Q: The target is a bacterial VOC domain-containing protein.

Target sequence: MLHHLEVYVSNLARSKDFWGWLLEGELGYTRYQEWASGVSWKQNGTYLVFVQAEVRFLDIPYHRCRVGLNHLAFYARDREHVEKLREEAARRGISLLYQERHPHAGGEGHYALFFEDPDRIKVEIVAP

Starting binder: MEIIKKKFKSVKEAMIYLMGYAAGITDANPDDVVKDEQGQYMLRKHDKETGIWYDLDFDPEKDGWDAKLYIYENIEQTLEKFKVKKA

Computed backbone of the complex, before any changes:
């Protein structure tokens, strides 16, 4: 069982808007910690932390194909929730991925939506 | 970050347009484009003169390619502009 995950971000205010909408607004997470350079959300004993990277580490942007984190995947309630999230992400101007193959970009038996967070971290929303 | 979206009939056409915007692309090699596990083609370039990073993504469409150019801000140049001027 994962206890927590911590992710550094290029612009915390921008990431707070995105992850607050997704985690708290849509996926049932609760705001957990907040301080000058970070914020977290918690569900079922697991929490996700987002921390403002120092300027000295902003010279090279994140890229999901480099060694490290490729993506994060979350459960939606069902396929209908996946589709509502797709519509809301589009309305919010979020960069959707693999649109021609939606909802099966992850394979035939796999119903999922893919998009990017503000740093281009890939986010997957999968129906059970 | 600035995102430019455009549709093209071929990957070569998209690369010429987007790499020319970002990198003076008459010298760009289409073989430098890599494919991720979900079938998206991706290329990253760094302009060492300006310090600006560029990402180019291509997704297949029914009649061509949906291409996205991501243009990253140069945070060091931005912060330098706001330094306090003294003596």
């Amino acid at each position: 069982m994962l206890h927590h995950l911590e992710v550094y971000v290029s612009n915390l205010a921008r990431s707070k808007d995105f992850w607050g909408w997704l985690l708290e607004g849509e996926l049932g997470y609760t705001r957990y910690q907040e301080w000058a350079s970070g914020v977290s959300w918690k569900q079922n004993g697991t929490y996700l932390v987002f921390v403002q990277a120092e300027v000295r580490f902003l010279d090279i942007p994140y890229h999901r194909c480099r060694v490290g984190l490729n993506h994060l995947a979350f459960y939606a309630r069902d396929r209908e929730h996946v589709e509502k999230l797709r519509e809301e992400a589009a309305r919010r101007g979020i960069s959707l991925l693999y649109q021609e193959r939606h909802p099966h970009a992850g394979g035939e038996g796999h119903y999922a939506l893919f998009f990017e967070d503000p740093d281009r971290i890939k986010v997957e929303i999968v129906a059970p | 970050m600035e995102i430019i979206k455009k549709k093209f009939k071929s990957v070569k056409e998209a690369m010429i347009y987007l790499m020319g915007y970002a990198a003076g692309i008459t010298d760009a090699n289409p073989d430098d484009v890599v494919k991720d596990e979900q079938g998206q083609y991706m290329l990253r370039k760094h302009d060492k003169e300006t310090g600006i990073w560029y990402d180019l993504d291509f997704d297949p469409e029914k009649d061509g390619w949906d291409a996205k150019l991501y243009i990253y801000e140069n945070i060091e140049q931005t912060l330098e502009k706001f330094k306090v001027k003294k003596a």

A: All structures and changes in binding discussed here are predicted by computation, not measured.

Q: What does D59E, in the binder's fourth strand, do?

A: Computed binding goes up, making this the running best. Aspartate only grazes target Y98, whereas glutamate rests against it and hydrogen-bonds to its backbone, probably thanks to the extra methylene. Binder M42 also gains contact with target R64.

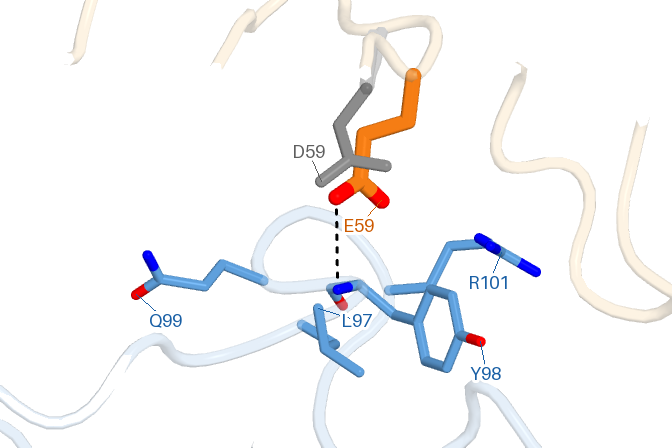
D59E beside target L97, Y98, Q99 and R101, with the old side chain gray, the new one orange and target residues blue. In every panel, a dashed line is a polar contact in that particular model; the description keeps to bonds found in a majority of the models.

Q: And R44Q+W53Y, in the third and fourth strands?

A: The pair lowers computed binding and is dropped. Binder R44 hydrogen-bonds to the backbone of target P61 and Y62, and binder W53 to that of target D59. Both replacements still touch this loop, and glutamine bonds to target R66, but those backbone bonds vanish. Either mutation could be responsible.

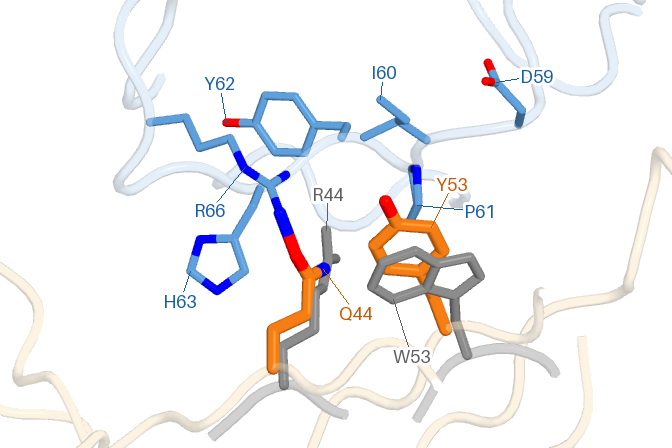
R44Q+W53Y with target D59 through H63 and R66.

Q: How does the loop mutation Q38I fare?

A: It raises computed binding and joins the running best. Isoleucine gives up glutamine's hydrogen bonds to target Y98 and K122, but keeps the backbone bond to R101 and extends its packing from Y98 to A105 and F114. Neighboring binder E37 gains a hydrogen bond to target N70 and a salt bridge to K122. The broader nonpolar contact may be what helps.

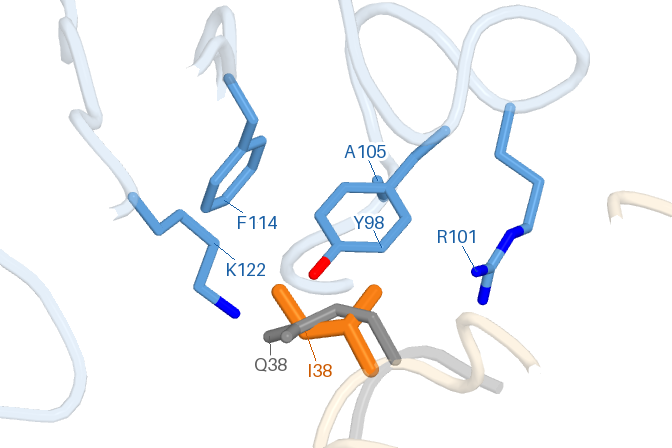
Q38I among target Y98, R101, A105, F114 and K122.

Q: What about I38E+M42Y?

A: Computed binding falls sharply, so neither is kept. Glutamate pairs with target K122 but leaves A105 and F114, while tyrosine, in the third strand, touches target H63 but no longer R64. Binder D36 also loses its salt bridges to target R64 and K122. This variant cannot separate the two mutations' effects.

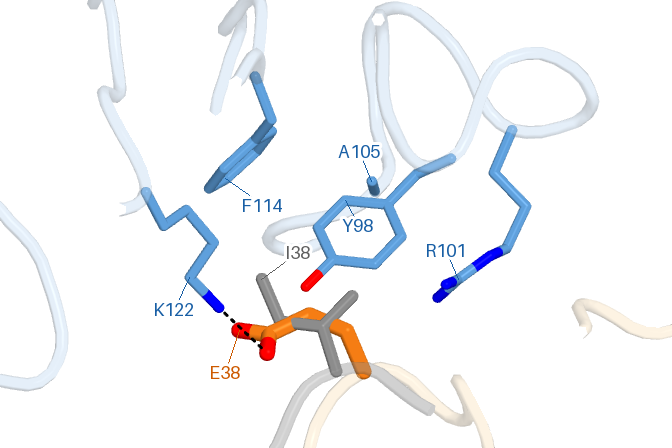
I38E with target Y98, R101, A105, F114 and K122.

Q: What happens with R44V?

A: There is a large drop in computed binding, and arginine stays. Valine still meets target H63, but its short, nonpolar side chain cannot hydrogen-bond to the backbone of P61 and Y62. Glutamine also loses those bonds, suggesting that arginine's reach and donor groups anchor this target loop.

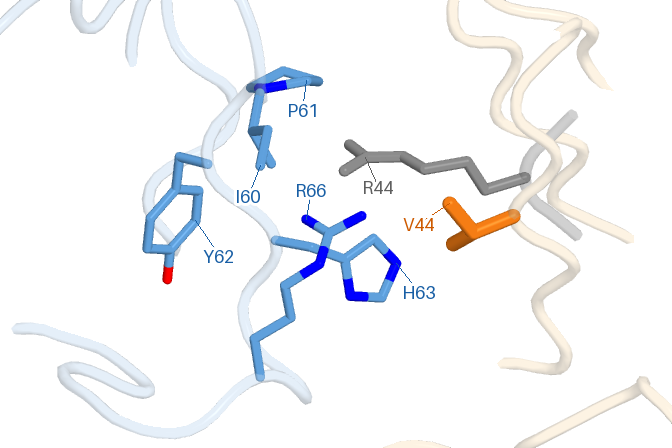
R44V beside target I60 through H63 and R66.

Q: And Q40M+E61Y, in the third strand and a loop?

A: Together they send computed binding up, and both carry forward. Glutamine lies against target Y98, while methionine covers L97 as well. Tyrosine replaces a negative charge near target E100 with a ring that leans on it. Better hydrophobic packing, less repulsion or both could explain the gain.

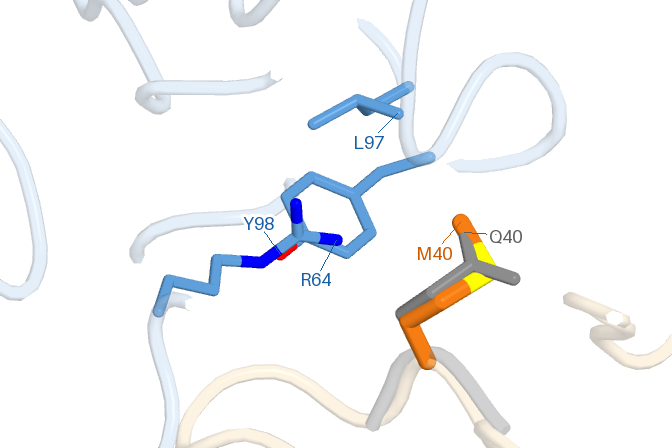
Q40M with target R64, L97 and Y98.

Q: What does M40E do from there?

A: Computed binding goes far down, so methionine remains. Glutamate forms a salt bridge with target R64, but binder D36 loses its own bridge to that arginine, and contact with target L97 disappears. The new charge seems merely to replace an existing pairing while sacrificing nonpolar contact.

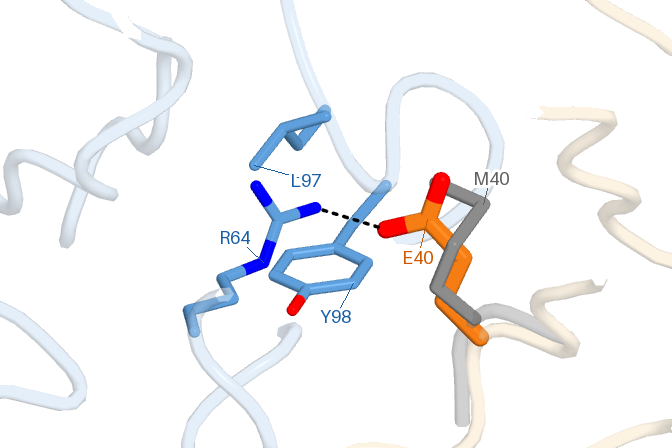
M40E with target R64, L97 and Y98.

Q: How about M42H?

A: It brings computed binding down and is set aside. Methionine lies along target H63 and R64, whereas histidine meets H63 and C65. The links from binder D36 to target R64 and from binder E37 to target N70 also go. Flexible methionine may help hold target R64 in place.

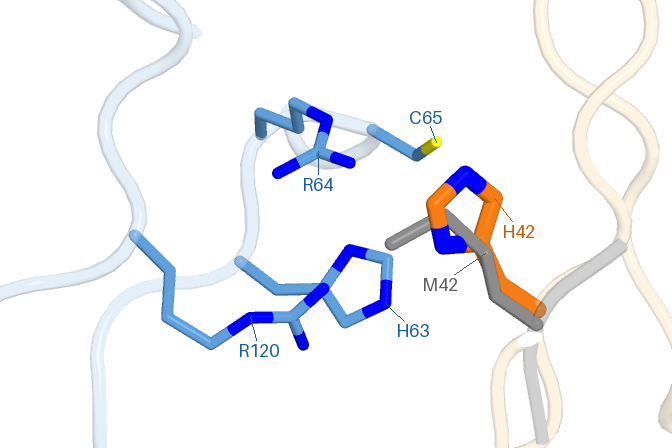
M42H near target H63, R64, C65 and R120.

Q: What comes of reversing a loop charge with K62E?

A: Computed binding is about the same, and the running best stands. Lysine only brushes target E100, and glutamate has no lasting target contact, so this position probably lies too far out for its charge to matter much.

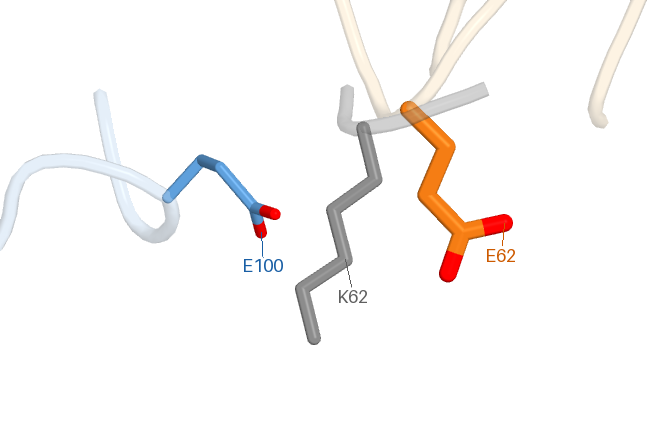
K62E with target E100.

Q: And L79Y, in the second helix?

A: Computed binding declines, so leucine is retained. It sits against target V55, a natural aliphatic partner, while tyrosine finds no stable contact with the target. The larger ring may fit poorly here, even though binder Y72 gains contact with target R120.

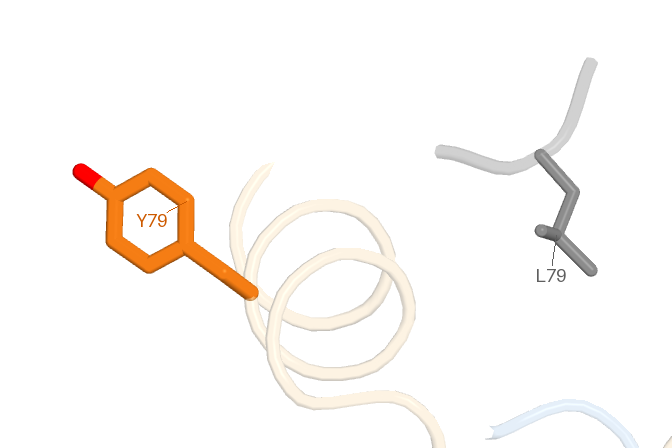
L79Y, with the old binder overlaid on the new pose.

Q: What about K5E+I38Q?

A: Computed binding holds roughly level, and neither is adopted. In the first strand, position 5 goes from no persistent contact to skimming target Q99. Glutamine restores hydrogen bonds to target Y98 and K122 and now reaches F114, though not A105, while binder E37 loses its links to target N70 and K122. These exchanges may cancel, so isoleucine does not look essential in this background.

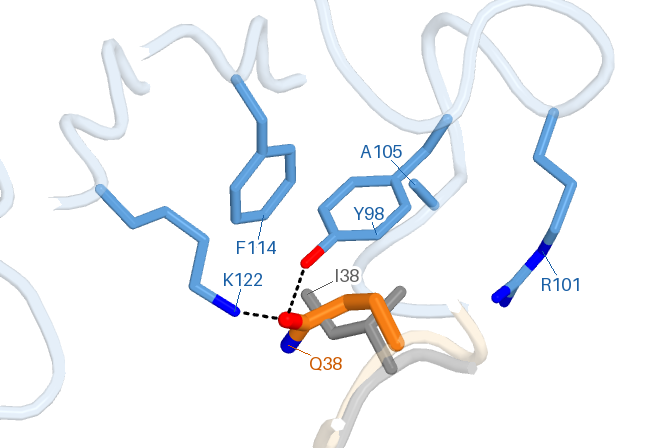
I38Q among target Y98, R101, A105, F114 and K122.

Q: How does F82V, in the second helix, turn out?

A: It leaves computed binding essentially unchanged and is not taken up. Both side chains make only glancing contact with target V55, so the ring apparently adds little to the interface.

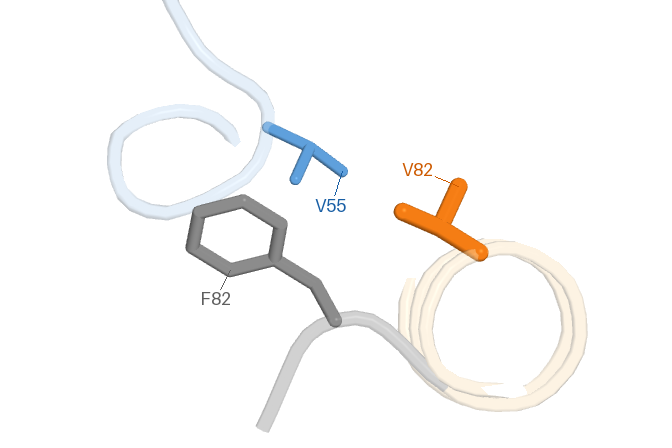
F82V near target V55, with the old binder overlaid on the new pose.

Q: And I38Q+M42L?

A: This variant lowers computed binding and is discarded. Glutamine again bonds to target Y98 and K122, but here misses F114. Branched leucine makes only faint contact with target H63, R64 and C65. Binder D36 loses its bridge to target R64 as binder D57 gains one, and binder E37 loses its polar links. Since I38Q is tolerated alongside K5E, M42L is the likelier cause, though it is not tested alone.

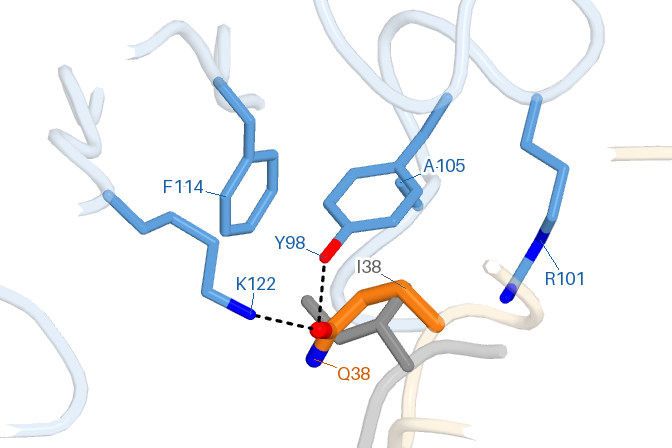
I38Q with target Y98, R101, A105, F114 and K122.

Q: What does W53Y do by itself?

A: Computed binding hardly moves, and tryptophan stays. Tyrosine loses the hydrogen bond to the backbone of target D59 but still covers I60 and P61, so aromatic packing appears sufficient. That points toward R44Q as the cause of the earlier decline with R44Q+W53Y, although the background differs.

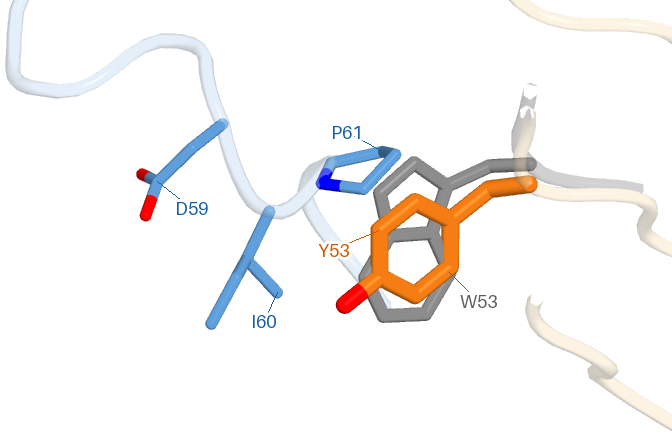
W53Y beside target D59, I60 and P61.

Q: And I38E alone?

A: There is no clear change in computed binding, so isoleucine remains. Glutamate keeps contact with target Y98 and F114 and the backbone bond to R101. It gains a salt bridge to target K122 as binder E37 loses its own, plausibly an even trade. The steep fall with I38E+M42Y therefore probably reflects the tyrosine or the combination.

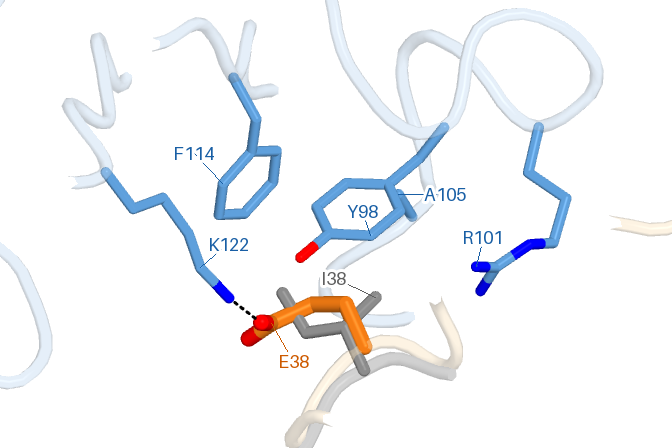
I38E among target Y98, R101, A105, F114 and K122.

Q: What follows from the loop mutation Y72W?

A: Computed binding stays about level, and the running best is unchanged. Tryptophan keeps tyrosine's contact with target P61 and extends to D119 and R120, while binder E73 forms a salt bridge with target R14. The contacts do not explain why this brings no gain.

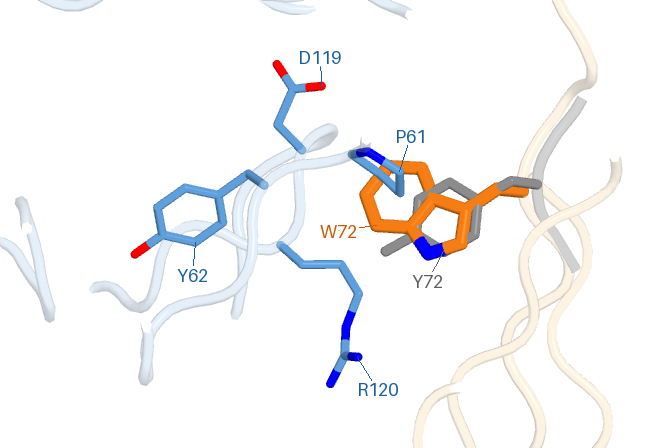
Y72W with target P61, Y62, D119 and R120.

Q: Which design is best overall?

A: The one carrying Q38I+Q40M+D59E+E61Y. Its computed binding is far above the starting binder's, and its interface is predicted with confidence.

Final binder: MEIIKKKFKSVKEAMIYLMGYAAGITDANPDDVVKDEIGMYMLRKHDKETGIWYDLDFEPYKDGWDAKLYIYENIEQTLEKFKVKKA

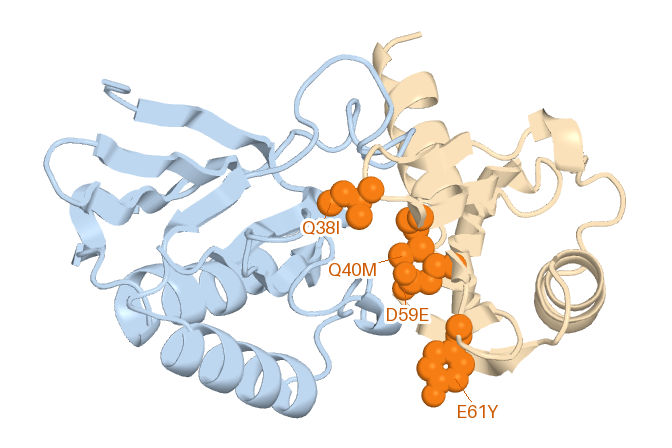
The final complex, with the target pale blue, the binder pale orange and side chains that differ from the start as orange spheres.

Q: What does this target want from a binder?

A: The predictions favor surrounding target Y98, with glutamate at binder position 59 reaching its backbone and methionine at 40 spanning it and target L97. Binder position 38 seems to benefit from reaching target F114, as isoleucine does and glutamine or glutamate sometimes can. Tyrosine at binder position 61 avoids a like charge beside target E100, though its own contribution is not isolated.

Along the target loop from D59 to R64, they favor a binder with arginine at 44 for backbone hydrogen bonds, flexible methionine at 42, and tryptophan or tyrosine at 53. Leucine at binder position 79 suits target V55. The modelled interface also pairs binder D36 and E37 with target K122, binder D36 with target R64, and binder D55 and D57 with target R120, although these acids are never mutated.

In the binder, the predictions argue against shortening R44, placing glutamate at 40 or tyrosine at 79, and swapping M42 for a ring or, less certainly, a branched chain. They give little reward for a new salt bridge that displaces an existing one.